# A nanobody against an archaeal zinc ribbon domain-containing protein

A phenylalanine in a loop was the most distinctive residue of the site on this target, a zinc ribbon domain-containing protein from Archaea. Side chains from the starting nanobody's framework, CDR2 and CDR3 gathered around its ring, while CDR2 also reached across the neighbouring strands.

Target sequence: MAKANKKIKYEVLNIMAAIELKQEMDLKHISEVIKGAEYKPESFEGLIYRPPWSYAVVVLRKDGKAICTNVKSMEEVEKVFGGFIEELKRAGVLKERKTCPSCGAILEEEDLVCLECGYVFPPPK

Starting nanobody: DVQLVESGGGLVQPGGSLRLSCAASGRTISTLDMGWFRQAPGKAREFVVAILSNGFTLDAVSLEGRFTISRDNAKNTVYLQINSLRPEDTAVYYCASMNLGRITNYDLESHADYWGQGTLVTVSS

Predicted structure:
């Protein structure tokens, strides 16, 4: 492990990180089924989720892009996003999906062939 | 501190397009969250769109995707592209620097730190 210069002390004040869920999200429905989620569309198009075990805030857009903020370590970022994804899966509001690069059809992640155009995905690595 | 100067306002016809500029000085916008607000005569100032330093955007629900924020870090300038202009878009448009690293509620105006003086957009009826 490389050693940092001992003369420099610092404090991480905030980390912002982003993920993409790669599917459309029904923000209103999510707010009804996920504890800690709030959706007030009269202000802006974003769902605010606050995990009960952290001061973090997650903002989720309907296109599946999300950020988390008010986080002070990368370990916490991973736990916040991982926990959020787990809650979405448990509530049945998140499916793993992918887009056919040939025709743009929306497919399930495990599909090997696009049923719309016949494109064959390369095998997973 | 940051100084923000809006420009590009004027009289436009319905259905037209307009690009507003917000030139920043004193700080580089690449590390700032930036937003656009507007205030129609006799109405409260309302949120239009924001872009976070990482490129994540937030849009007001009622604007139907007609407003697009972008930035040019080399020119230290934020833009608002307004398409399909309607008479109800007549307003003074304000650029603001924001602190969205800790989104605490849906009142995005409360997250703004510094404001420009505004630029007037008038859409003929």
């Amino acid at each position: 492990m490389a050693k940092a210069n001992k003369k420099i002390k610092y404090e991480v004040l905030n980390i912002m990180a982003a993920i993409e869920l790669k599917q459309e999200m029904d923000l209103k429905h999510i707010s009804e089924v996920i504890k800690g989620a709030e959706y007030k569309p009269e202000s802006f198009e974003g769902l605010i989720y606050r995990p009960p075990w952290s001061y973090a805030v997650v903002v989720l857009r309907k296109d599946g892009k999300a950020i988390c903020t008010n986080v002070k370590s990368m370990e916490e970022v991973e736990k916040v996003f991982g926990g959020f994804i787990e809650e979405l899966k448990r509530a049945g509001v998140l499916k793993e999906r992918k887009t056919c690069p040939s025709c743009g059809a929306i497919l399930e992640e495990e599909d090997l062939v696009c049923l719309e155009c016949g494109y064959v995905f390369p095998p997973p690595k | 501190d940051v100084q923000l100067v809006e420009s590009g306002g004027g009289l436009v016809q319905p259905g037209g397009s307009l690009r507003l500029s917000c030139a920043a000085s004193g700080r580089t916008i690449s590390t700032l969250d930036m937003g656009w607000f507007r205030q129609a005569p006799g109405k409260a100032r309302e949120f239009v769109v924001a872009i976070l330093s990482n490129g994540f955007t937030l849009d007001a629900v009622s604007l139907e995707g007609r407003f697009t924020i972008s930035r040019d870090n080399a020119k230290n300038t934020v833009y608002l592209q307004i398409n399909s202009l309607r008479p109800e878009d007549t307003a003074v448009y304000y650029c603001a620097s924001m602190n969205l690293g800790r989104i605490t509620n849906y009142d995005l105006e409360s997250h703004a730190d510094y404001w420009g003086q505004g630029t007037l957009v008038t859409v003929s009826s």

Every structure and effect described here rested on computational prediction, not measurement. Numbering runs sequentially along each chain, with no antibody scheme, which makes that target phenylalanine Phe44. Each step changed the running best, initially the starting nanobody.

## Around target Phe44 and the neighbouring strands

The first step, L108F, enlarged a CDR3 leucine that lay against target Phe44. Predicted binding after the change was reduced. The variant could not be placed reliably on the target, so its contacts were unknown; perhaps there was no room for another ring.

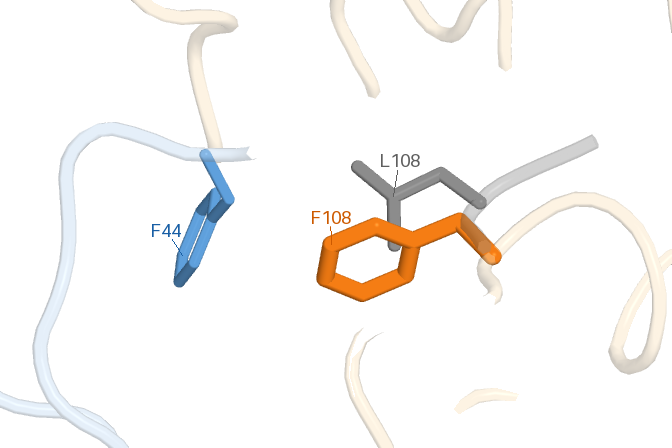
L108F beside target Phe44, with the old side chain in gray, the new one in orange and the target in blue. Here and below, any dashes link polar atoms that lie close in one sampled model; the discussion ignores those that don't recur across predictions.

F56Y added a hydroxyl to a CDR2 ring that rested on target Val59, Arg61, Lys65, Ala66 and Ile67. The change lowered predicted affinity and left the binding geometry uncertain. Burying a hydroxyl against this largely nonpolar surface may have been costly.

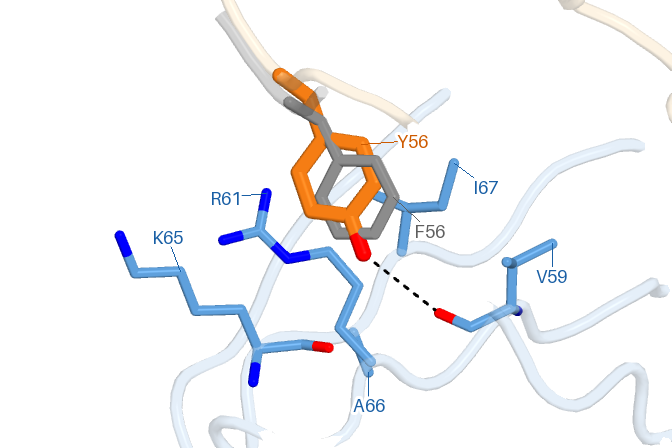
F56Y among target Val59, Arg61, Lys65, Ala66 and Ile67.

L108D put a carboxylate in place of the leucine touching target Phe44. The variant seemed, in the prediction, to bind less strongly than the running best. No dependable complex emerged, but a charge that prefers water would plausibly be a poor cover for an aromatic ring.

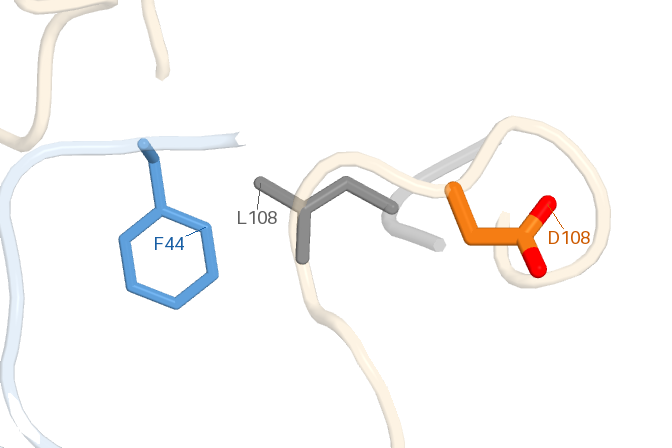
L108D laid onto the earlier design's pose, beside target Phe44.

L108S replaced the same leucine, still against target Phe44, with a small polar residue. Taken on its own, it appeared to disfavor modelled binding. Its placement was unresolved, and serine probably offered too little nonpolar surface.

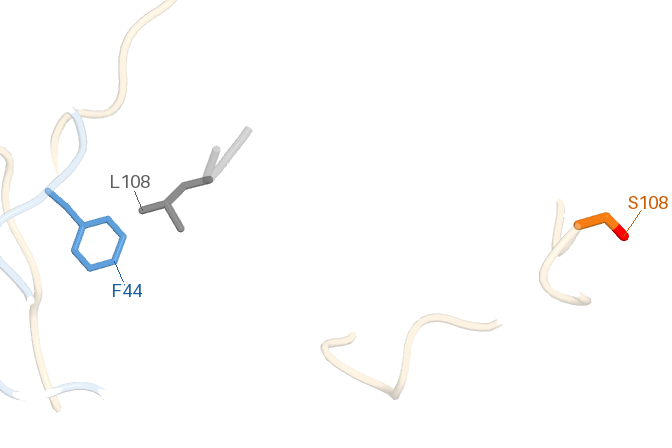
L108S overlaid on the earlier design's pose, with target Phe44.

L58I moved the branch point of a CDR2 leucine that also leaned on target Phe44. Against the running best, the variant lost on predicted affinity. It had no trustworthy docked arrangement. Since size and hydrophobicity hardly changed, shape was the likely issue.

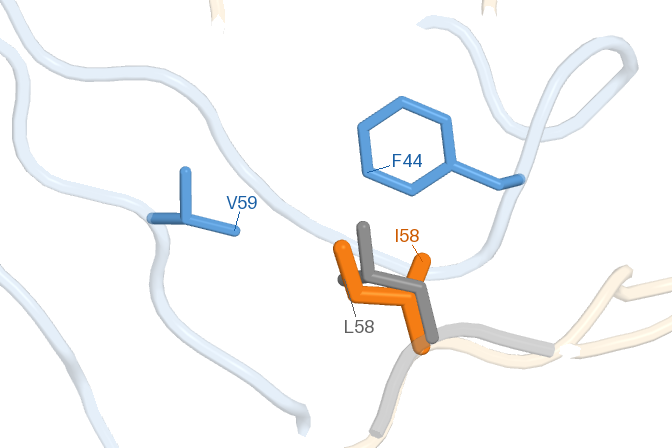
L58I near target Phe44 and Val59.

F56L exchanged the ring lying across target Val59, Arg61 and Lys65 through Ile67 for a smaller aliphatic group. All told, the variant was predicted to bind more weakly. Its contacts could not be assigned, though leucine may have covered the strands less well than a flat ring.

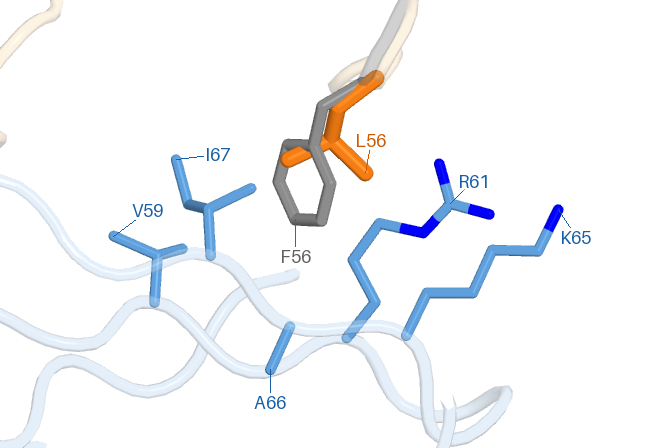
L-for-F change F56L laid onto the earlier design's pose, with target Val59, Arg61, Lys65, Ala66 and Ile67.

D59G removed the side chain of a CDR2 aspartate whose backbone hydrogen-bonded to the backbone of target Glu45. Computed binding fell, and the complex was poorly defined. Glycine can make the same backbone bond, so added flexibility was a possible cause.

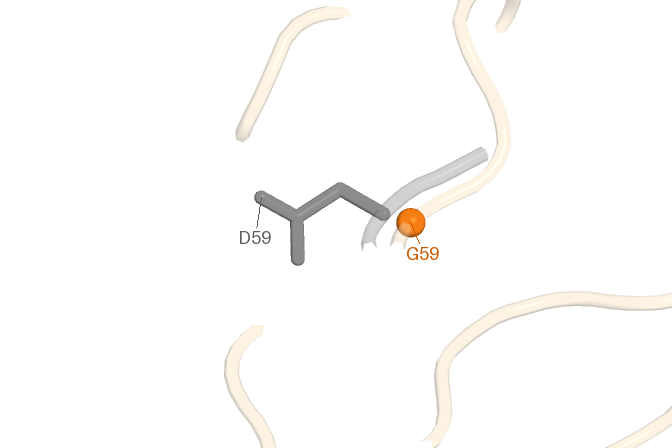
D59G, with no target residue close enough to be drawn.

L58W put a bulky indole where the binder's leucine met target Phe44. Its effect was to lower expected affinity. The prediction settled on no clear arrangement; tryptophan may have overfilled the space.

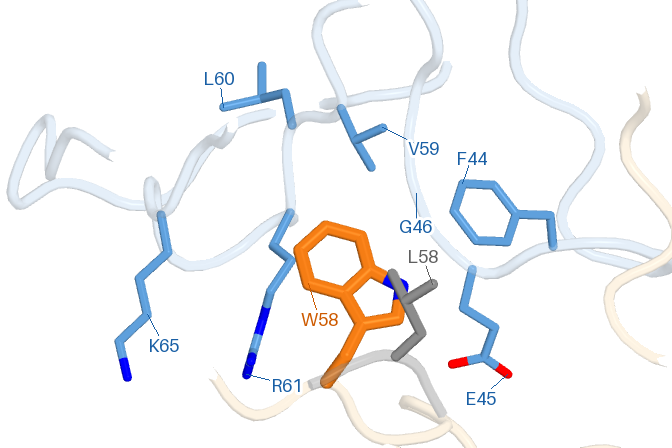
L58W with target Phe44, Glu45, Gly46, Val59, Leu60, Arg61 and Lys65.

I103T altered a CDR3 isoleucine that only grazed target Ile48, Val57, Val59 and Thr69. As modelled, the variant seemed to bind less strongly than the running best. It could not be positioned with confidence. A smaller, more polar residue probably suited this mostly hydrophobic patch less well.

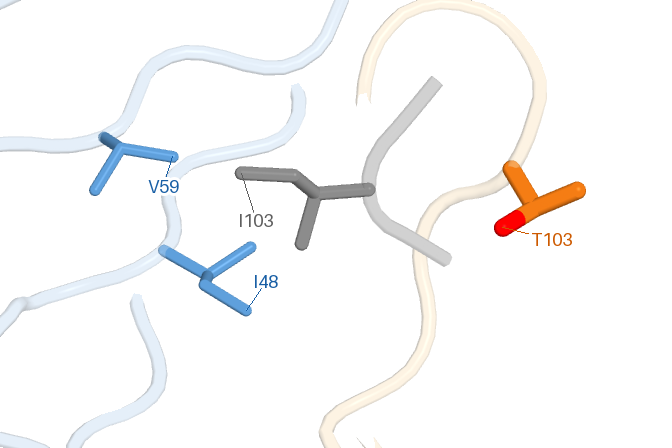
I103T laid onto the earlier design's pose, near target Ile48 and Val59.

L108G stripped away the CDR3 side chain that contacted target Phe44. By itself, the change appeared to disfavor predicted binding. No reliable interface was available to inspect, but lost packing and a looser loop could both have contributed.

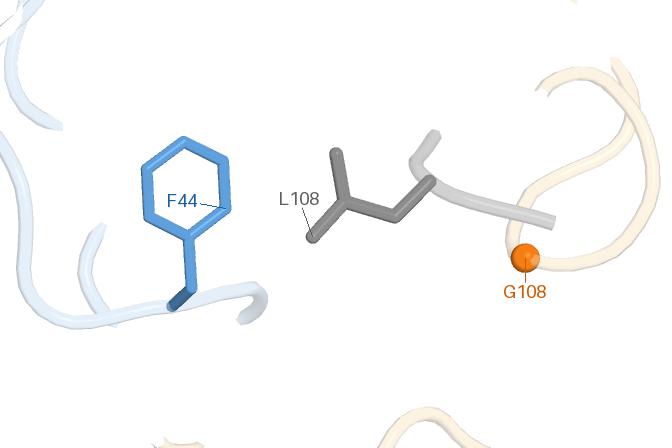
L108G overlaid on the earlier design's pose, beside target Phe44.

L58A trimmed the CDR2 leucine against target Phe44 to a methyl group. The variant lost to the running best on computed affinity. Its position remained doubtful, and alanine was presumably too short to reach the ring.

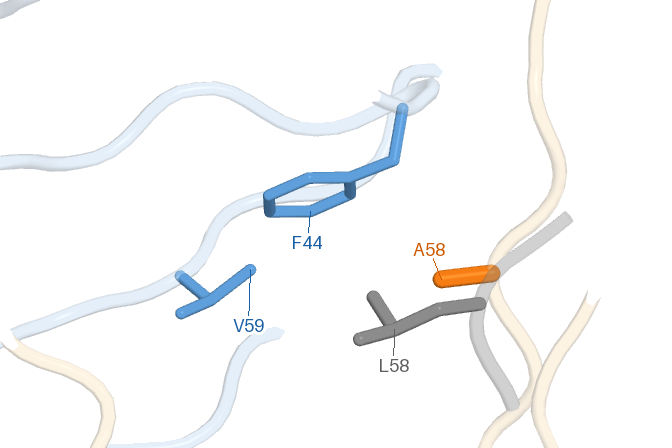
L58A near target Phe44 and Val59.

L58F replaced that leucine, the neighbour of target Phe44, with a phenylalanine. Overall, the variant was expected to bind more weakly. It too lacked a credible placement. Alongside isoleucine, tryptophan and alanine, the result suggested a need for leucine's particular shape.

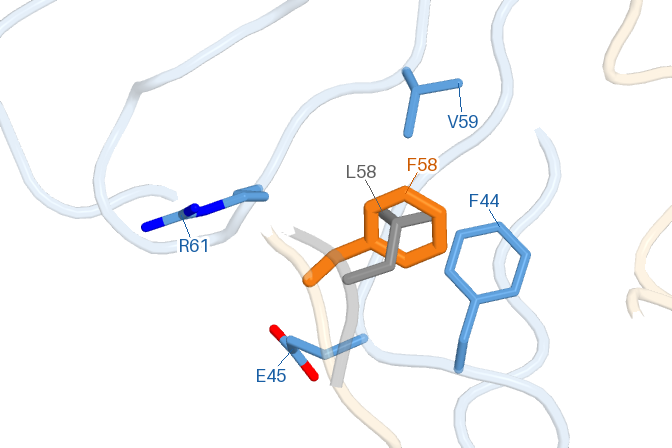
L58F with target Phe44, Glu45, Val59 and Arg61.

## Across the target's strands

N54R introduced a long cationic side chain at a CDR2 asparagine that lightly brushed target Met16, Ala18 and Ile67. Predicted binding was reduced, with no firm geometry for the complex. Arginine's bulk and charge may have fitted these nonpolar neighbours badly.

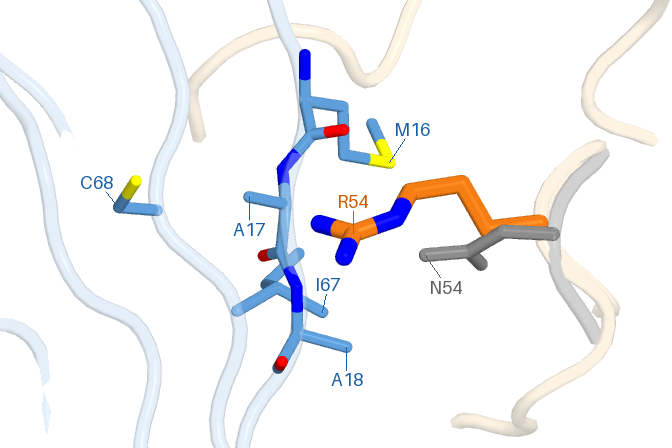
N54R laid onto the earlier design's pose, with target Met16, Ala17, Ala18, Ile67 and Cys68.

I103L reshaped the CDR3 isoleucine that skimmed target Ile48, Val57, Val59 and Thr69. The change raised predicted affinity greatly, and the variant became the running best. The backbone of binder Leu103 now hydrogen-bonded to target Asn70. Isoleucine and threonine both branch next to the backbone, so moving the branch outward may have let the loop settle better while staying hydrophobic.

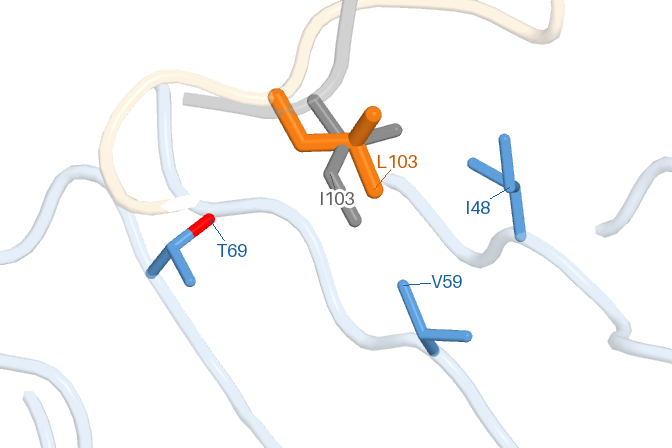
I103L near target Ile48, Val59 and Thr69.

With Leu103 carried forward, F56N put a small amide in place of the ring then resting on target Arg61, Lys65, Ala66 and Ile67. The variant seemed, by prediction, to bind far less strongly than the running best. It could no longer be placed reliably. With tyrosine and leucine also disfavored, this patch appeared to prefer a wholly nonpolar aromatic ring.

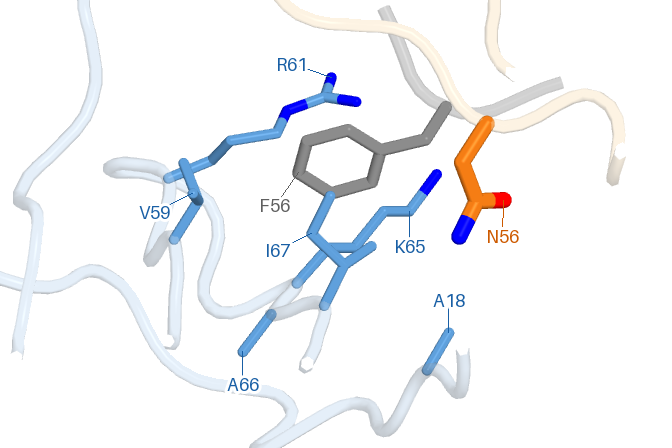
F56N among target Ala18, Val59, Arg61, Lys65, Ala66 and Ile67.

## Along the target's Glu38 to Gly46 loop

Y106F removed the hydroxyl from a CDR3 tyrosine that hydrogen-bonded to the target backbone at Glu38, Lys40, Gly46 and Ile48. Its ring nestled against target Glu38, Tyr39, Lys40, Ser43, Phe44 and Ile48. Taken on its own, the change appeared to favor predicted binding, and it joined I103L in the running best. Binder Phe106 kept the same packing partners without those hydrogen bonds. The contacts alone did not explain the gain; possibly the bonds had not repaid the cost of taking the hydroxyl out of water.

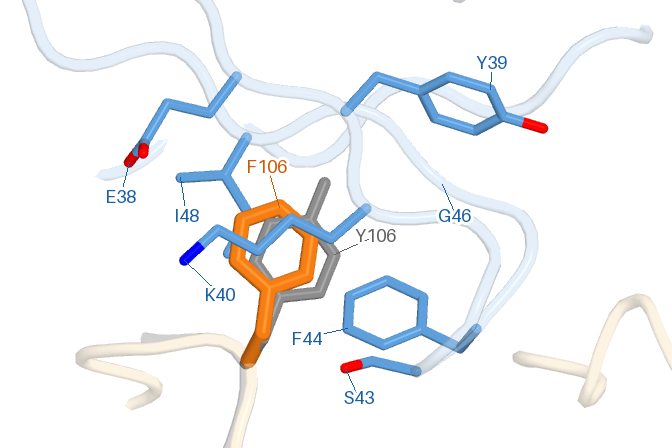
Y106F with target Glu38, Tyr39, Lys40, Ser43, Phe44, Gly46 and Ile48.

## At target Arg61 and Asn14

T57E placed an acid at a CDR2 threonine that hydrogen-bonded to target Arg61 through both backbone and side chain. Against the running best, the variant roughly tied on predicted affinity and was not kept. Binder Glu57 retained only the backbone bond and formed no salt bridge, suggesting that the side-chain bond had mattered little.

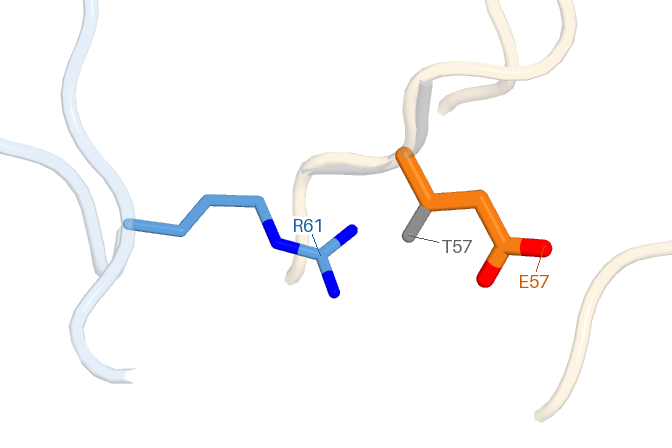
T57E beside target Arg61.

G101A added a methyl group to a CDR3 glycine whose backbone hydrogen-bonded to target Asn14. All told, the variant was computed to bind about the same, and glycine stayed. Binder Ala101 lost that bond, but touched target Met16 and made a backbone-to-backbone bond with target Asn70. The backbone of binder Leu103 also gained a bond to target Thr69. The rearrangement seemingly traded contacts of similar worth.

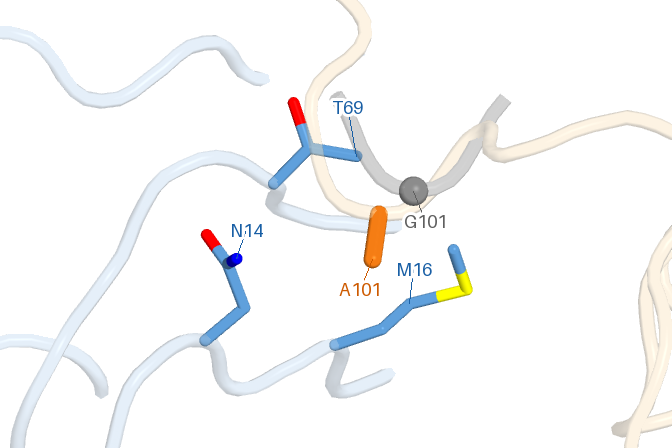
G101A with target Asn14, Met16 and Thr69.

## The whole interface

The overall best design carried I103L/Y106F. It was predicted to bind far better than the starting nanobody, although its interface was modelled with only moderate confidence.

Final nanobody: DVQLVESGGGLVQPGGSLRLSCAASGRTISTLDMGWFRQAPGKAREFVVAILSNGFTLDAVSLEGRFTISRDNAKNTVYLQINSLRPEDTAVYYCASMNLGRLTNFDLESHADYWGQGTLVTVSS

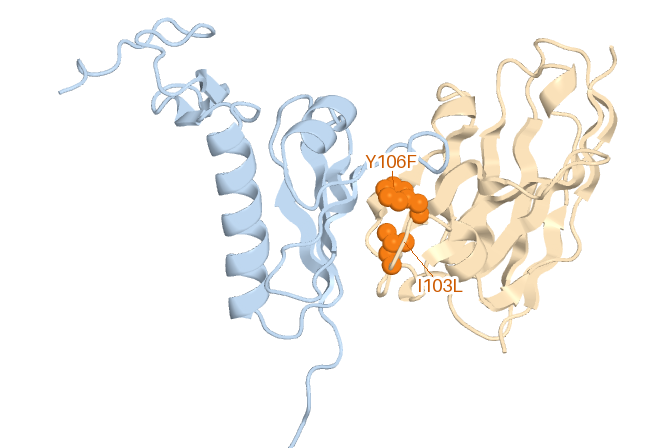
The final complex, with the target in pale blue, the binder in pale orange and the I103L/Y106F side chains as orange spheres.

The predictions favored closely fitted nonpolar side chains. Binder Phe47, Leu58, Phe106 and Leu108 surrounded target Phe44, and leucine outperformed every replacement tried at positions 58 and 108. Over the strands, the preferred binder residues were phenylalanine at 56 and leucine at 103. At 106, phenylalanine was favored over tyrosine despite the lost hydrogen bonds.

Much of the polar contact came from the binder's backbone, with Thr57, Asp59, Gly101 and Thr104 reaching target Arg61, Glu45, Asn14 and Arg50, respectively. Glutamate at 57 and alanine at 101 were tolerated without benefit. Binder Phe47, Leu52, Val61, Arg102 and Thr104 made contacts but were never varied, so their preferences remained unknown.

The predictions argued against hydroxyls on binder rings 56 and 106, smaller residues at 56, reshaping or resizing 58, and aromatic, polar or missing side chains at 108. They also disfavored arginine at 54, glycine at 59 and threonine at 103. What they favored was hydrophobic cover of the appropriate shape around target Phe44 and across the adjoining strands.